# A nanobody against a type I restriction enzyme R protein N-terminal domain-containing protein

Target, from a marine sediment metagenome: MSNMETKEKDYYPIIQRTFVELFESKGLRAYFEITADKKFSNKLKSKISDYRHIIFYFLKDVAPDITGYIEKDGFTDFVIIEIKNEQIKLDHVYQARKYADLFEAKFAFLVYKK

Starting nanobody, numbered sequentially along the chain: QVQLVESGGGLVQAGGSLRLSCAVSGRTSGITSMGWFRQAPGKEREFVATILAIFDYPLYADSVKGRFTISRDTAKNMVFLQMNSLKIEDTALYYCAVLQGPVYVITVDPDDFDYWGQGTQVTVSS

Structure prediction before any mutation:
Amino acid sequence: MSNMETKEKDYYPIIQRTFVELFESKGLRAYFEITADKKFSNKLKSKISDYRHIIFYFLKDVAPDITGYIEKDGFTDFVIIEIKNEQIKLDHVYQARKYADLFEAKFAFLVYKK
Amino acid sequence: QVQLVESGGGLVQAGGSLRLSCAVSGRTSGITSMGWFRQAPGKEREFVATILAIFDYPLYADSVKGRFTISRDTAKNMVFLQMNSLKIEDTALYYCAVLQGPVYVITVDPDDFDYWGQGTQVTVSS
């Protein structure tokens, strides 16, 4: 089967910046990082408390493409973003939903770049 | 389960304006993305503009950026396309489409959208 001409990861920095701008335009402080390599910064980890620290054991082998959070008035809400360079499939939706549940994320986005 | 009815098409001179409307009815919960697509004779359907159900975040095809504006009225379940500075190459059958699901989906591919209207013809003359 043929190789794709454009890899999903080529869009990660553009999508990251776009989502920061989107949420900041709505008056929210936003932070997003690329997590496709399964590495999570201390900044991101510091926003996870209590019981939820265990989620990183489940994320050793899998991770969202981009993970972040939004803040307003002392409240923090998580956001996960999955990016696909192919036609939508049901498995993509389940994957995004799984990550949203693990992070207890307020928003889950599935982005198709064509 | 979702019905879409477009209106507002017609004949207009180049440089003119039209406003397309799409009435969305039925089981509308879970609609995450809405959009306008068009098909000229002998061509495939192409992306014109989409809008996320959250924050009303819009995306535009390069060919219409700065000239077309997508918007919606959530209370009335309406999606609009304001088309300004129309060109002859904008002549096409314009379709409204929506995508439902449990997550917000950003896509410009017509094949990803679940429900479609019948279309409204826009004809731009010189």

Every structure and every effect on binding described here is a computational prediction, not a measurement.

## Round 1: Y57F, V103A, T107S

Once Y57F, V103A and T107S were introduced, the nanobody became a weaker predicted binder than the starting design, which remained the incumbent. The changes removed a hydroxyl from CDR2 and trimmed two CDR3 side chains. Neither design could be placed reliably on the target, so no contacts explained the loss.

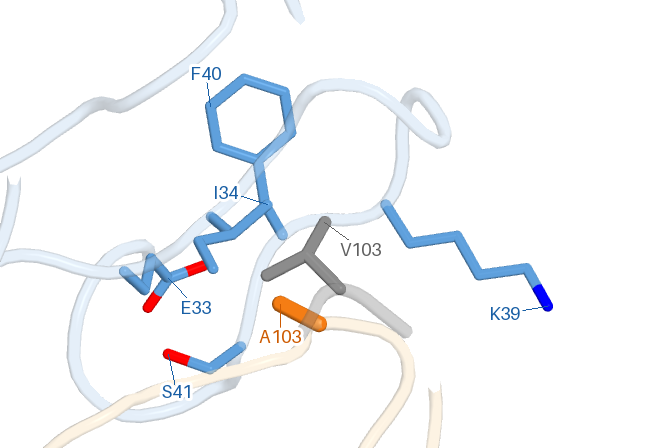
V103A near target I34, K39 and F40, with the old binder laid onto the new pose, the old side chain gray, the new one orange and target residues blue. Each close-up shows one of several predicted models, with close polar atoms joined by dashes; the text counts only contacts that most of the models share.

## Round 2: I106F, T107F

After I106F and T107F, predicted binding was worse than the incumbent's. Adjacent phenylalanines gave CDR3 more nonpolar surface, but the binder still found no definite site.

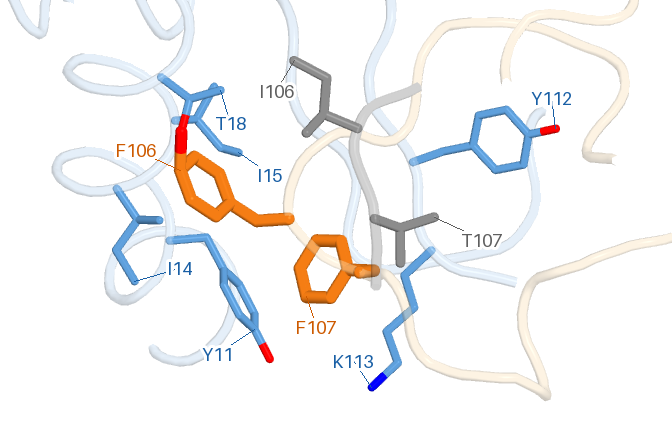
I106F and T107F near target Y11, I14 and Y112, with the old binder laid onto the new pose.

## Round 3: F55V, D109Y, D111S

In the presence of F55V, D109Y and D111S, modelled binding appeared diminished. CDR2 lost an aromatic ring and CDR3 traded two negative charges for neutral side chains, while the pose stayed uncertain.

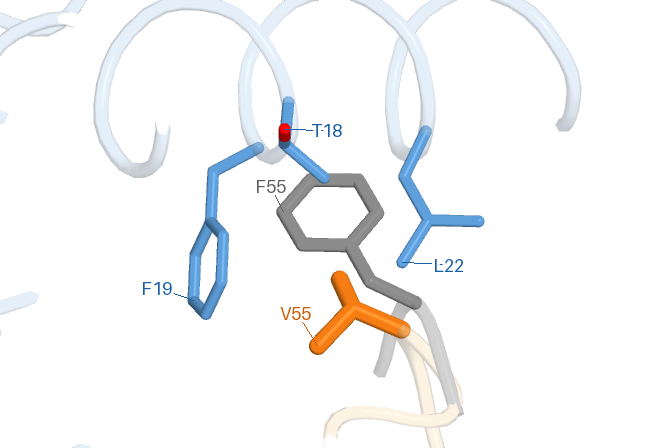
F55V near target T18, F19 and L22, with the old binder laid onto the new pose.

## Round 4: F55Y, P102D, Y104D

The F55Y, P102D, Y104D variant's affinity was estimated to be lower than the incumbent's. All three changes added polarity, two of them by putting carboxylates into a hydrophobic stretch of CDR3. No dependable interface emerged.

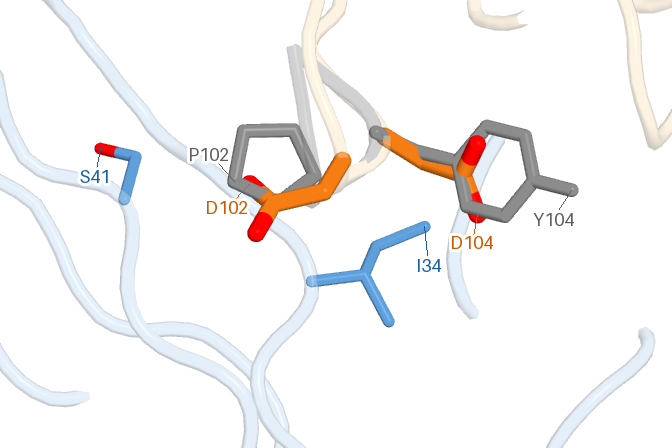
Y104D and P102D near target I34 and S41, with the old binder laid onto the new pose.

## Round 5: L52F, I54N, Y57L

With L52F, I54N and Y57L in place, the nanobody was predicted to bind more weakly. Moving the aromatic bulk around CDR2 and adding an amide left its placement unresolved.

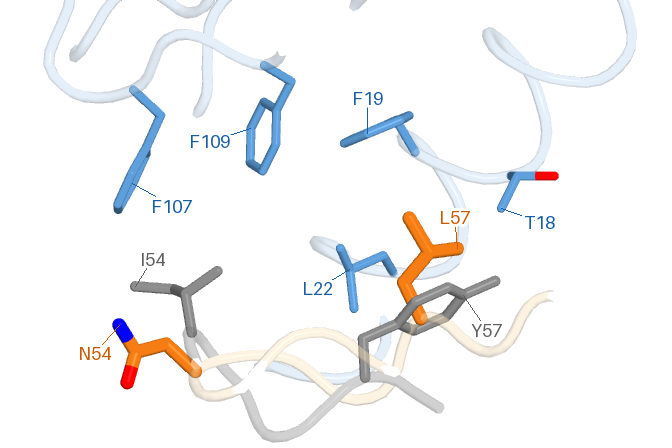
Y57L and I54N near target L22, F107 and F109.

## Round 6: Y57A, V105P, D112S

Following Y57A, V105P and D112S, computed binding fell below the incumbent's. The binder gave up a ring, a backbone NH and a charge, but without a trustworthy pose I could not tell which mattered.

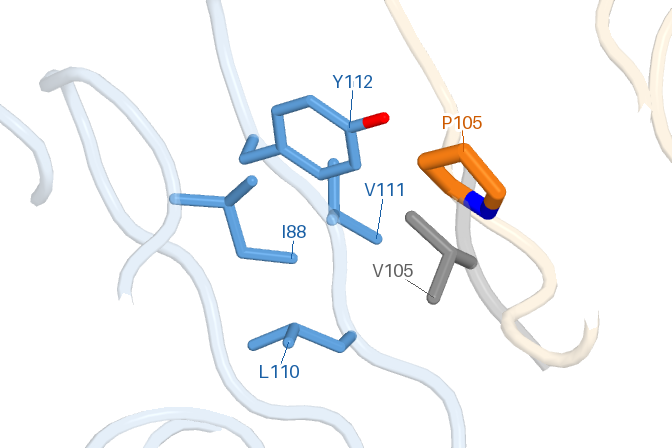
V105P near target I88, L110 and Y112.

## Round 7: Y104F, V105A, I106H

With Y104F, V105A and I106H, binding appeared reduced in the prediction. These consecutive CDR3 changes removed a hydroxyl, shortened a valine and introduced a polar ring, again without defining a binding mode.

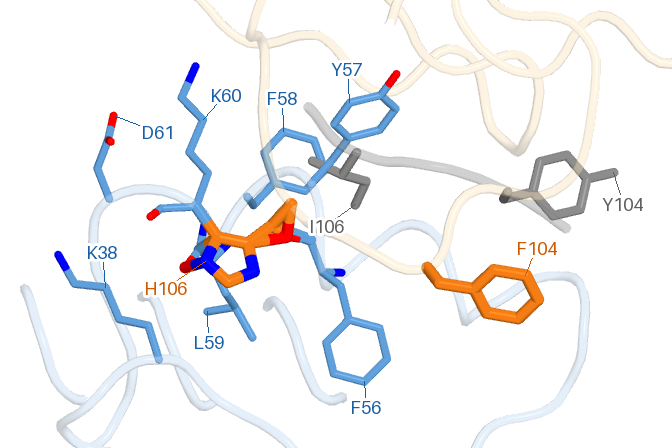
I106H and Y104F near target F56, Y57 and F58, with the old binder laid onto the new pose.

## Round 8: F55V, T107Y

The F55V, T107Y variant had a lower estimated affinity than the incumbent, still the starting design. Taking a ring from CDR2 and adding one to CDR3 produced no contacts firm enough to interpret.

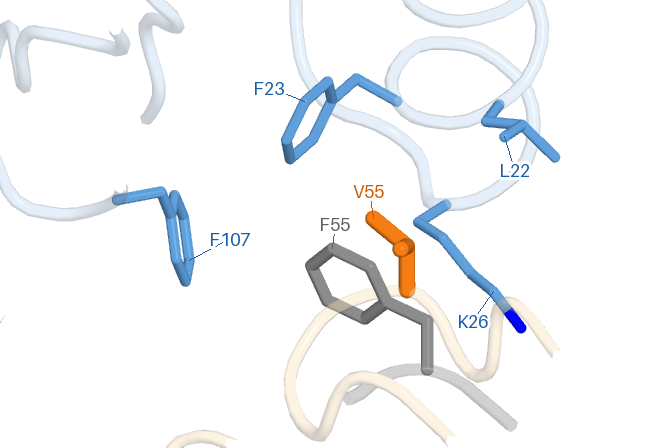
F55V near target L22, F23 and K26.

## Round 9: I54V, G101S

Once I54V and G101S were introduced, the nanobody became a much tighter predicted binder and took over as the incumbent. It now had a well-defined pose. In CDR2, V54 rested against F107 and F109 on a target strand, while S101 in CDR3 only grazed the target's helical V93.

Valine offered a compact nonpolar surface suited to those rings. Serine contributed little contact, but replacing a glycine may have restricted CDR3 to a useful conformation. The two arrived together, so neither could be credited alone.

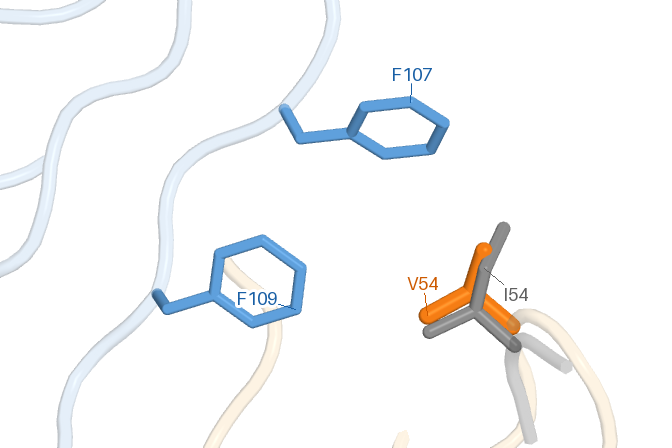
I54V beside target F107 and F109.

## Round 10: L99I, Q100A, D111N

After L99I, Q100A and D111N, predicted binding was better than the incumbent's, and all three were carried forward. The contacts did not explain the gain. CDR3 positions 99 and 100 made no persistent contact before or after, and N111 brushed the target's loop residue Q87 just as the aspartate had. An effect on loop shape or overall charge was possible.

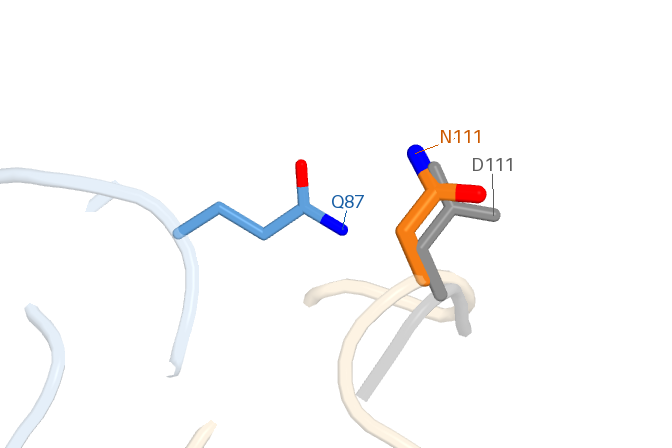
D111N beside target Q87.

## Round 11: F55Y, Y104E

In the presence of F55Y and Y104E, modelled binding appeared greatly diminished, and the pose became unreliable. The binder's F55 had lain against L22, F23 and K26 on a target helix. Its Y104 had covered target F107 and F109 while forming backbone-to-backbone hydrogen bonds with A108 and L110, the way one β-strand pairs with another.

Glutamate could in principle keep those bonds, but it would set a charge against aromatic rings. The hydroxyl at 55 may have added a further cost in nonpolar surroundings.

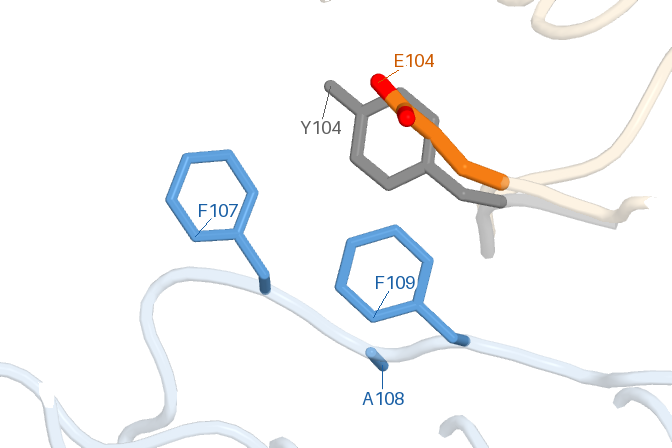
Y104E near target F107, A108 and F109, with the variant laid onto the earlier design's pose.

## Round 12: V103P, V108I

The V103P, V108I variant's affinity was estimated to be far lower than the incumbent's, and it had no settled pose. The binder's V103 had nestled between target helix residues A96 and R97 and strand residues A108 and L110, whereas its V108 had no lasting contact. I suspected the proline, which could both spoil that fit and distort the backbone beside the strand-pairing Y104, though it was not tested alone.

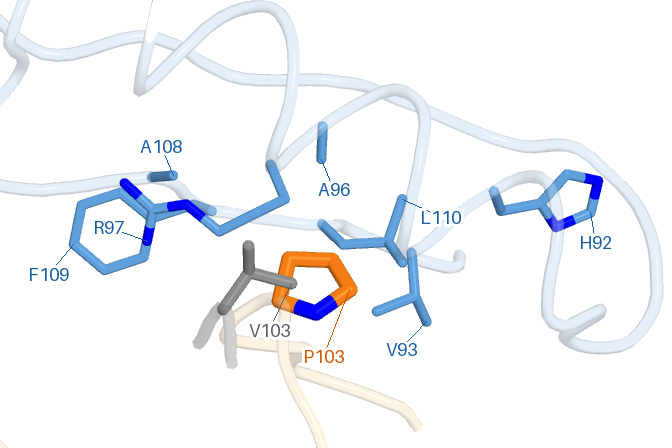
V103P near target A96, R97 and L110, with the variant laid onto the earlier design's pose.

## Round 13: F55E, I106L

With F55E and I106L introduced, the nanobody became a far weaker predicted binder and could no longer be placed with confidence. Glutamate replaced the ring that had contacted target L22, F23 and K26, and any attraction to the lysine probably could not repay that lost packing. The binder's I106 had continued the strand pairing, with backbone hydrogen bonds to target L110 and Y112 and a side chain against V111. Leucine was the milder change, although it favors strands less.

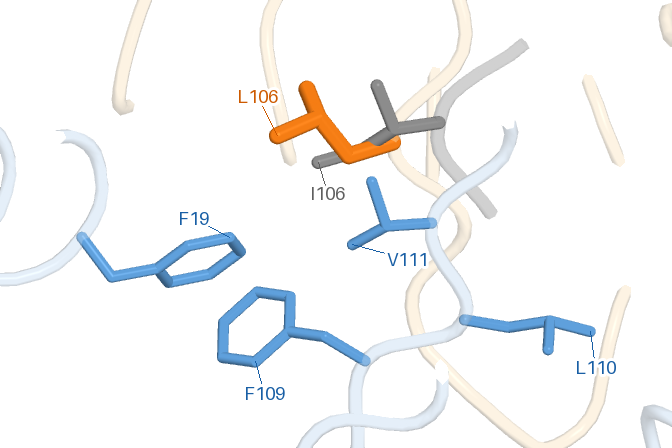
I106L near target F19, L110 and V111.

## Round 14: V54W, I106L

After V54W and I106L, computed binding was worse than the incumbent's, though the pose survived. L106 kept the backbone bonds to target L110 and Y112 and the contact with V111, which pointed toward F55E as the main problem in round 13.

W54 touched target F107 but, unlike valine, not F109. Nearby, the binder's L52 also lost F109, while F55 gained it and lost K26. The bulky indole seemed to have rearranged CDR2 unfavorably, but a cost from leucine could not be excluded.

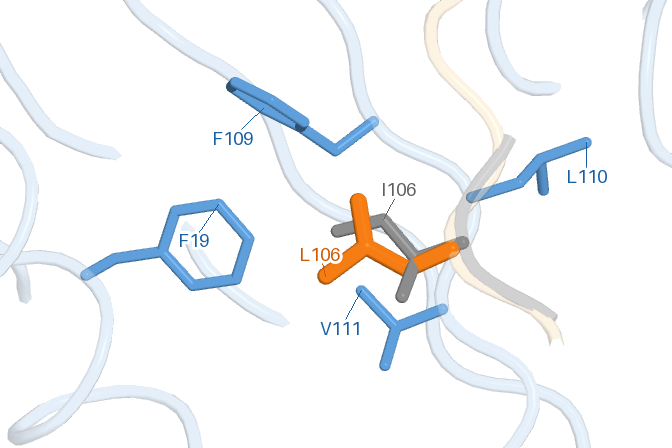
I106L beside target F109, L110 and V111.

## Round 15: Y57K, V108L

In the presence of Y57K and V108L, predicted binding appeared enhanced, and this variant became the incumbent. K57 leaned on target L22 as the tyrosine had, presumably through its aliphatic stem, and position 108 still made no regular contact.

The clearer difference lay next door. The binder's F55 left target K26 and picked up F19 and F109, while L52 gave up F109. A slimmer, flexible residue at 57 may have let F55 settle among the target's aromatic rings, although V108L could have helped indirectly.

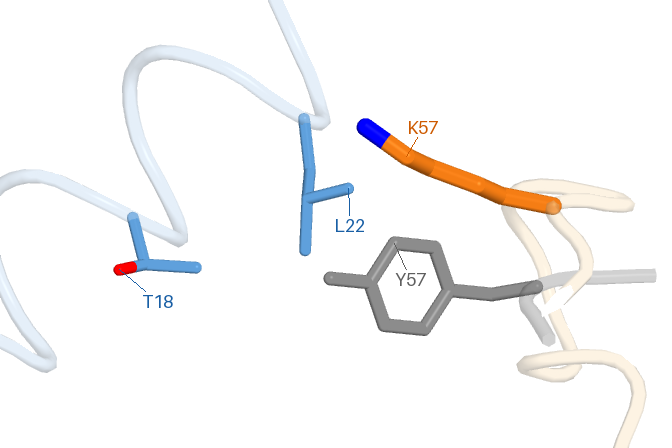
Y57K beside target T18 and L22.

## Round 16: F55G, P102G, V105I

The F55G, P102G, V105I variant's estimated affinity was far below the incumbent's, and its placement became uncertain. Glycine at 55 removed the ring that had engaged target F19, L22, F23 and F109. P102 had sat against target V93 and R97, with a backbone hydrogen bond to R97, so glycine there probably sacrificed both packing and rigidity. V105 had fitted against target I88, L110 and Y112, and whether isoleucine suited that space was obscured by the other changes.

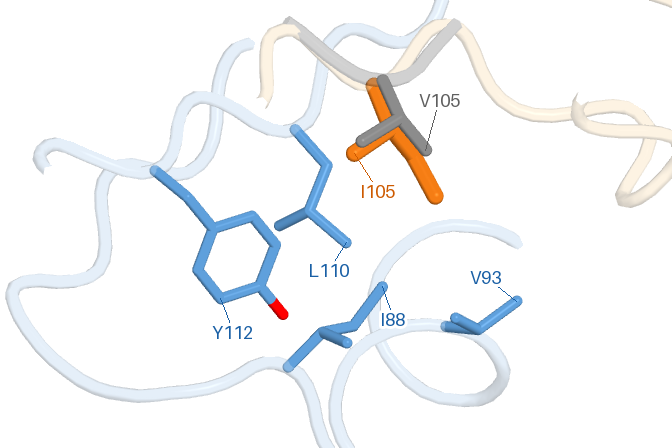
V105I near target I88, L110 and Y112.

## Round 17: L52A, F55Y

Once L52A and F55Y were introduced, the nanobody was predicted to bind much more weakly and lost its defined pose. L52 had only skimmed target L22, whereas F55 had been in contact with F19, L22, F23 and F109. As in round 11, a hydroxyl may have been hard to accommodate there, though alanine at 52 could also have left CDR2 less well supported.

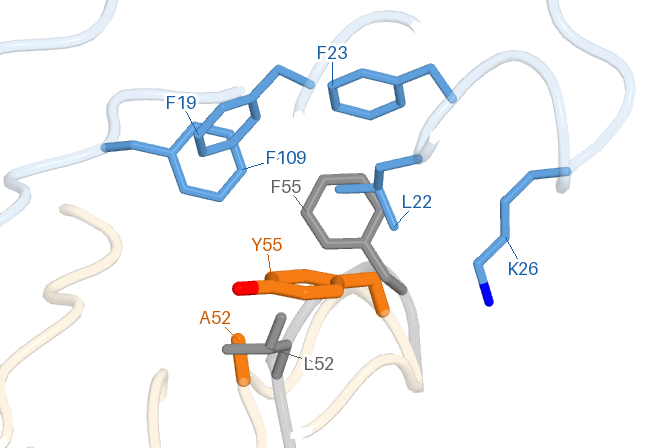
F55Y and L52A near target F19, L22, F23 and F109.

## Round 18: K57W, I106H

After K57W and I106H, predicted binding was far worse than the incumbent's, although the binder stayed docked. W57 spread beyond target L22 to F23 and F109, while the binder's F55 lost F19, L22 and F109 and returned to K26. Tryptophan seemed to have displaced its neighbor, so its extra contacts came at a price.

H106 preserved the backbone bonds to target L110 and Y112 and still touched V111. Its polar ring may nevertheless have suited that hydrophobic spot poorly.

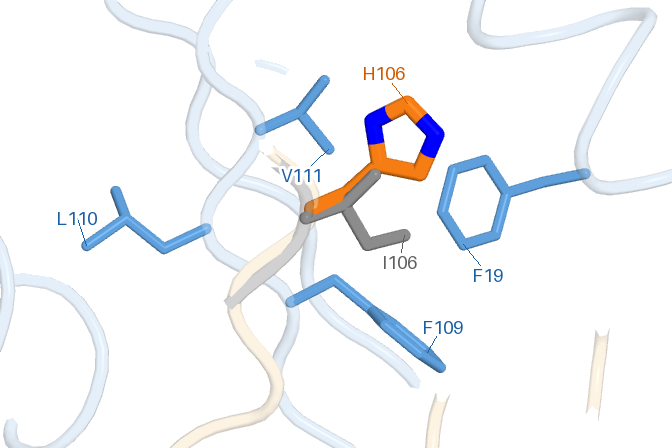
I106H beside target F19, L110 and V111.

## Round 19: L52I, Y104D

With L52I and Y104D, modelled binding appeared sharply diminished, and no reliable pose remained. L52 had made only glancing contact with target L22. Y104 had both covered target F107 and F109 and paired with the backbone of A108 and L110, making the short, charged aspartate the likelier cause, much like glutamate in round 11.

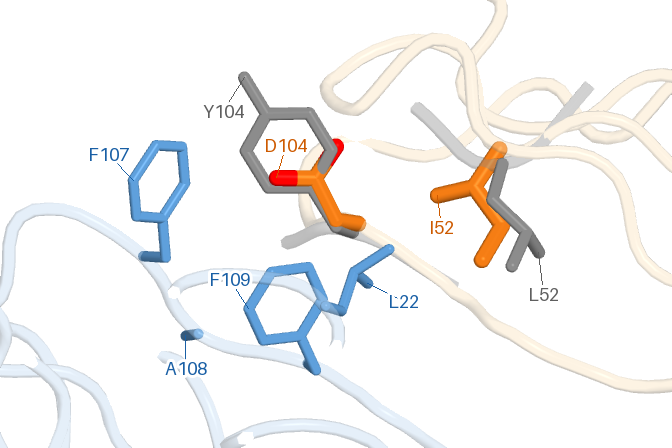
Y104D and L52I near target L22, F107 and F109.

## The final design

The best design was the round 15 variant, carrying I54V, Y57K, L99I, Q100A, G101S, V108L and D111N. It had a confidently modelled interface and was predicted to bind far better than the starting nanobody.

Final sequence: QVQLVESGGGLVQAGGSLRLSCAVSGRTSGITSMGWFRQAPGKEREFVATILAVFDKPLYADSVKGRFTISRDTAKNMVFLQMNSLKIEDTALYYCAVIASPVYVITLDPNDFDYWGQGTQVTVSS

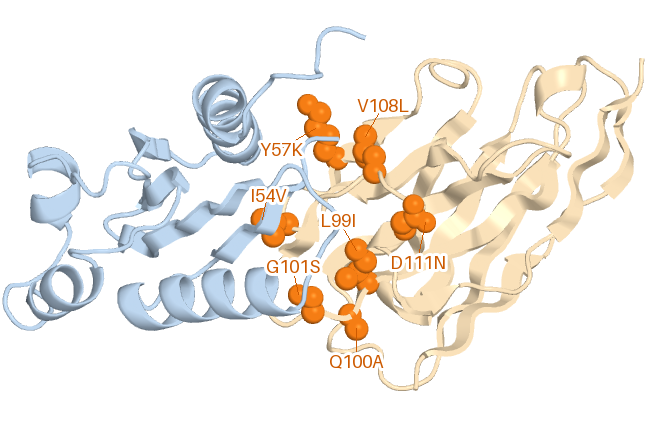
The whole final complex, with the target pale blue, the binder pale orange and side chains that differ from the start shown as orange spheres.

## What this target wants from a binder

The predictions favored a hydrophobic CDR3 running along the target's strand. Binder positions 104 and 106 supplied the backbone pairing with A108, L110 and Y112, with tyrosine preferred at 104 over the target's F107 and F109, and isoleucine at 106 against V111. Proline at 102 and valines at 103 and 105 filled in against the target's V93, A96, R97, I88 and L110, and T107 met Y112.

Polar contacts finished that loop in the final model. The binder's D109 formed a salt bridge with target K114, N111 made a backbone hydrogen bond to Q87, and D112 hydrogen-bonded to the backbone of I88.

In CDR2, the models favored phenylalanine at 55, set among target F19, L22, F23 and F109. Its best neighbors were a compact valine at 54 and a flexible lysine at 57.

They disfavored designs with any tested replacement of F55, even tyrosine, as well as those with acids at 104, proline at 103, glycine at 102, or tryptophan at 54 or 57. Since every round combined changes, these preferences are inferences about individual positions. The consistent picture was to preserve the strand pairing, keep charge at the rim of the nonpolar patch, and leave F55 room to sit within it.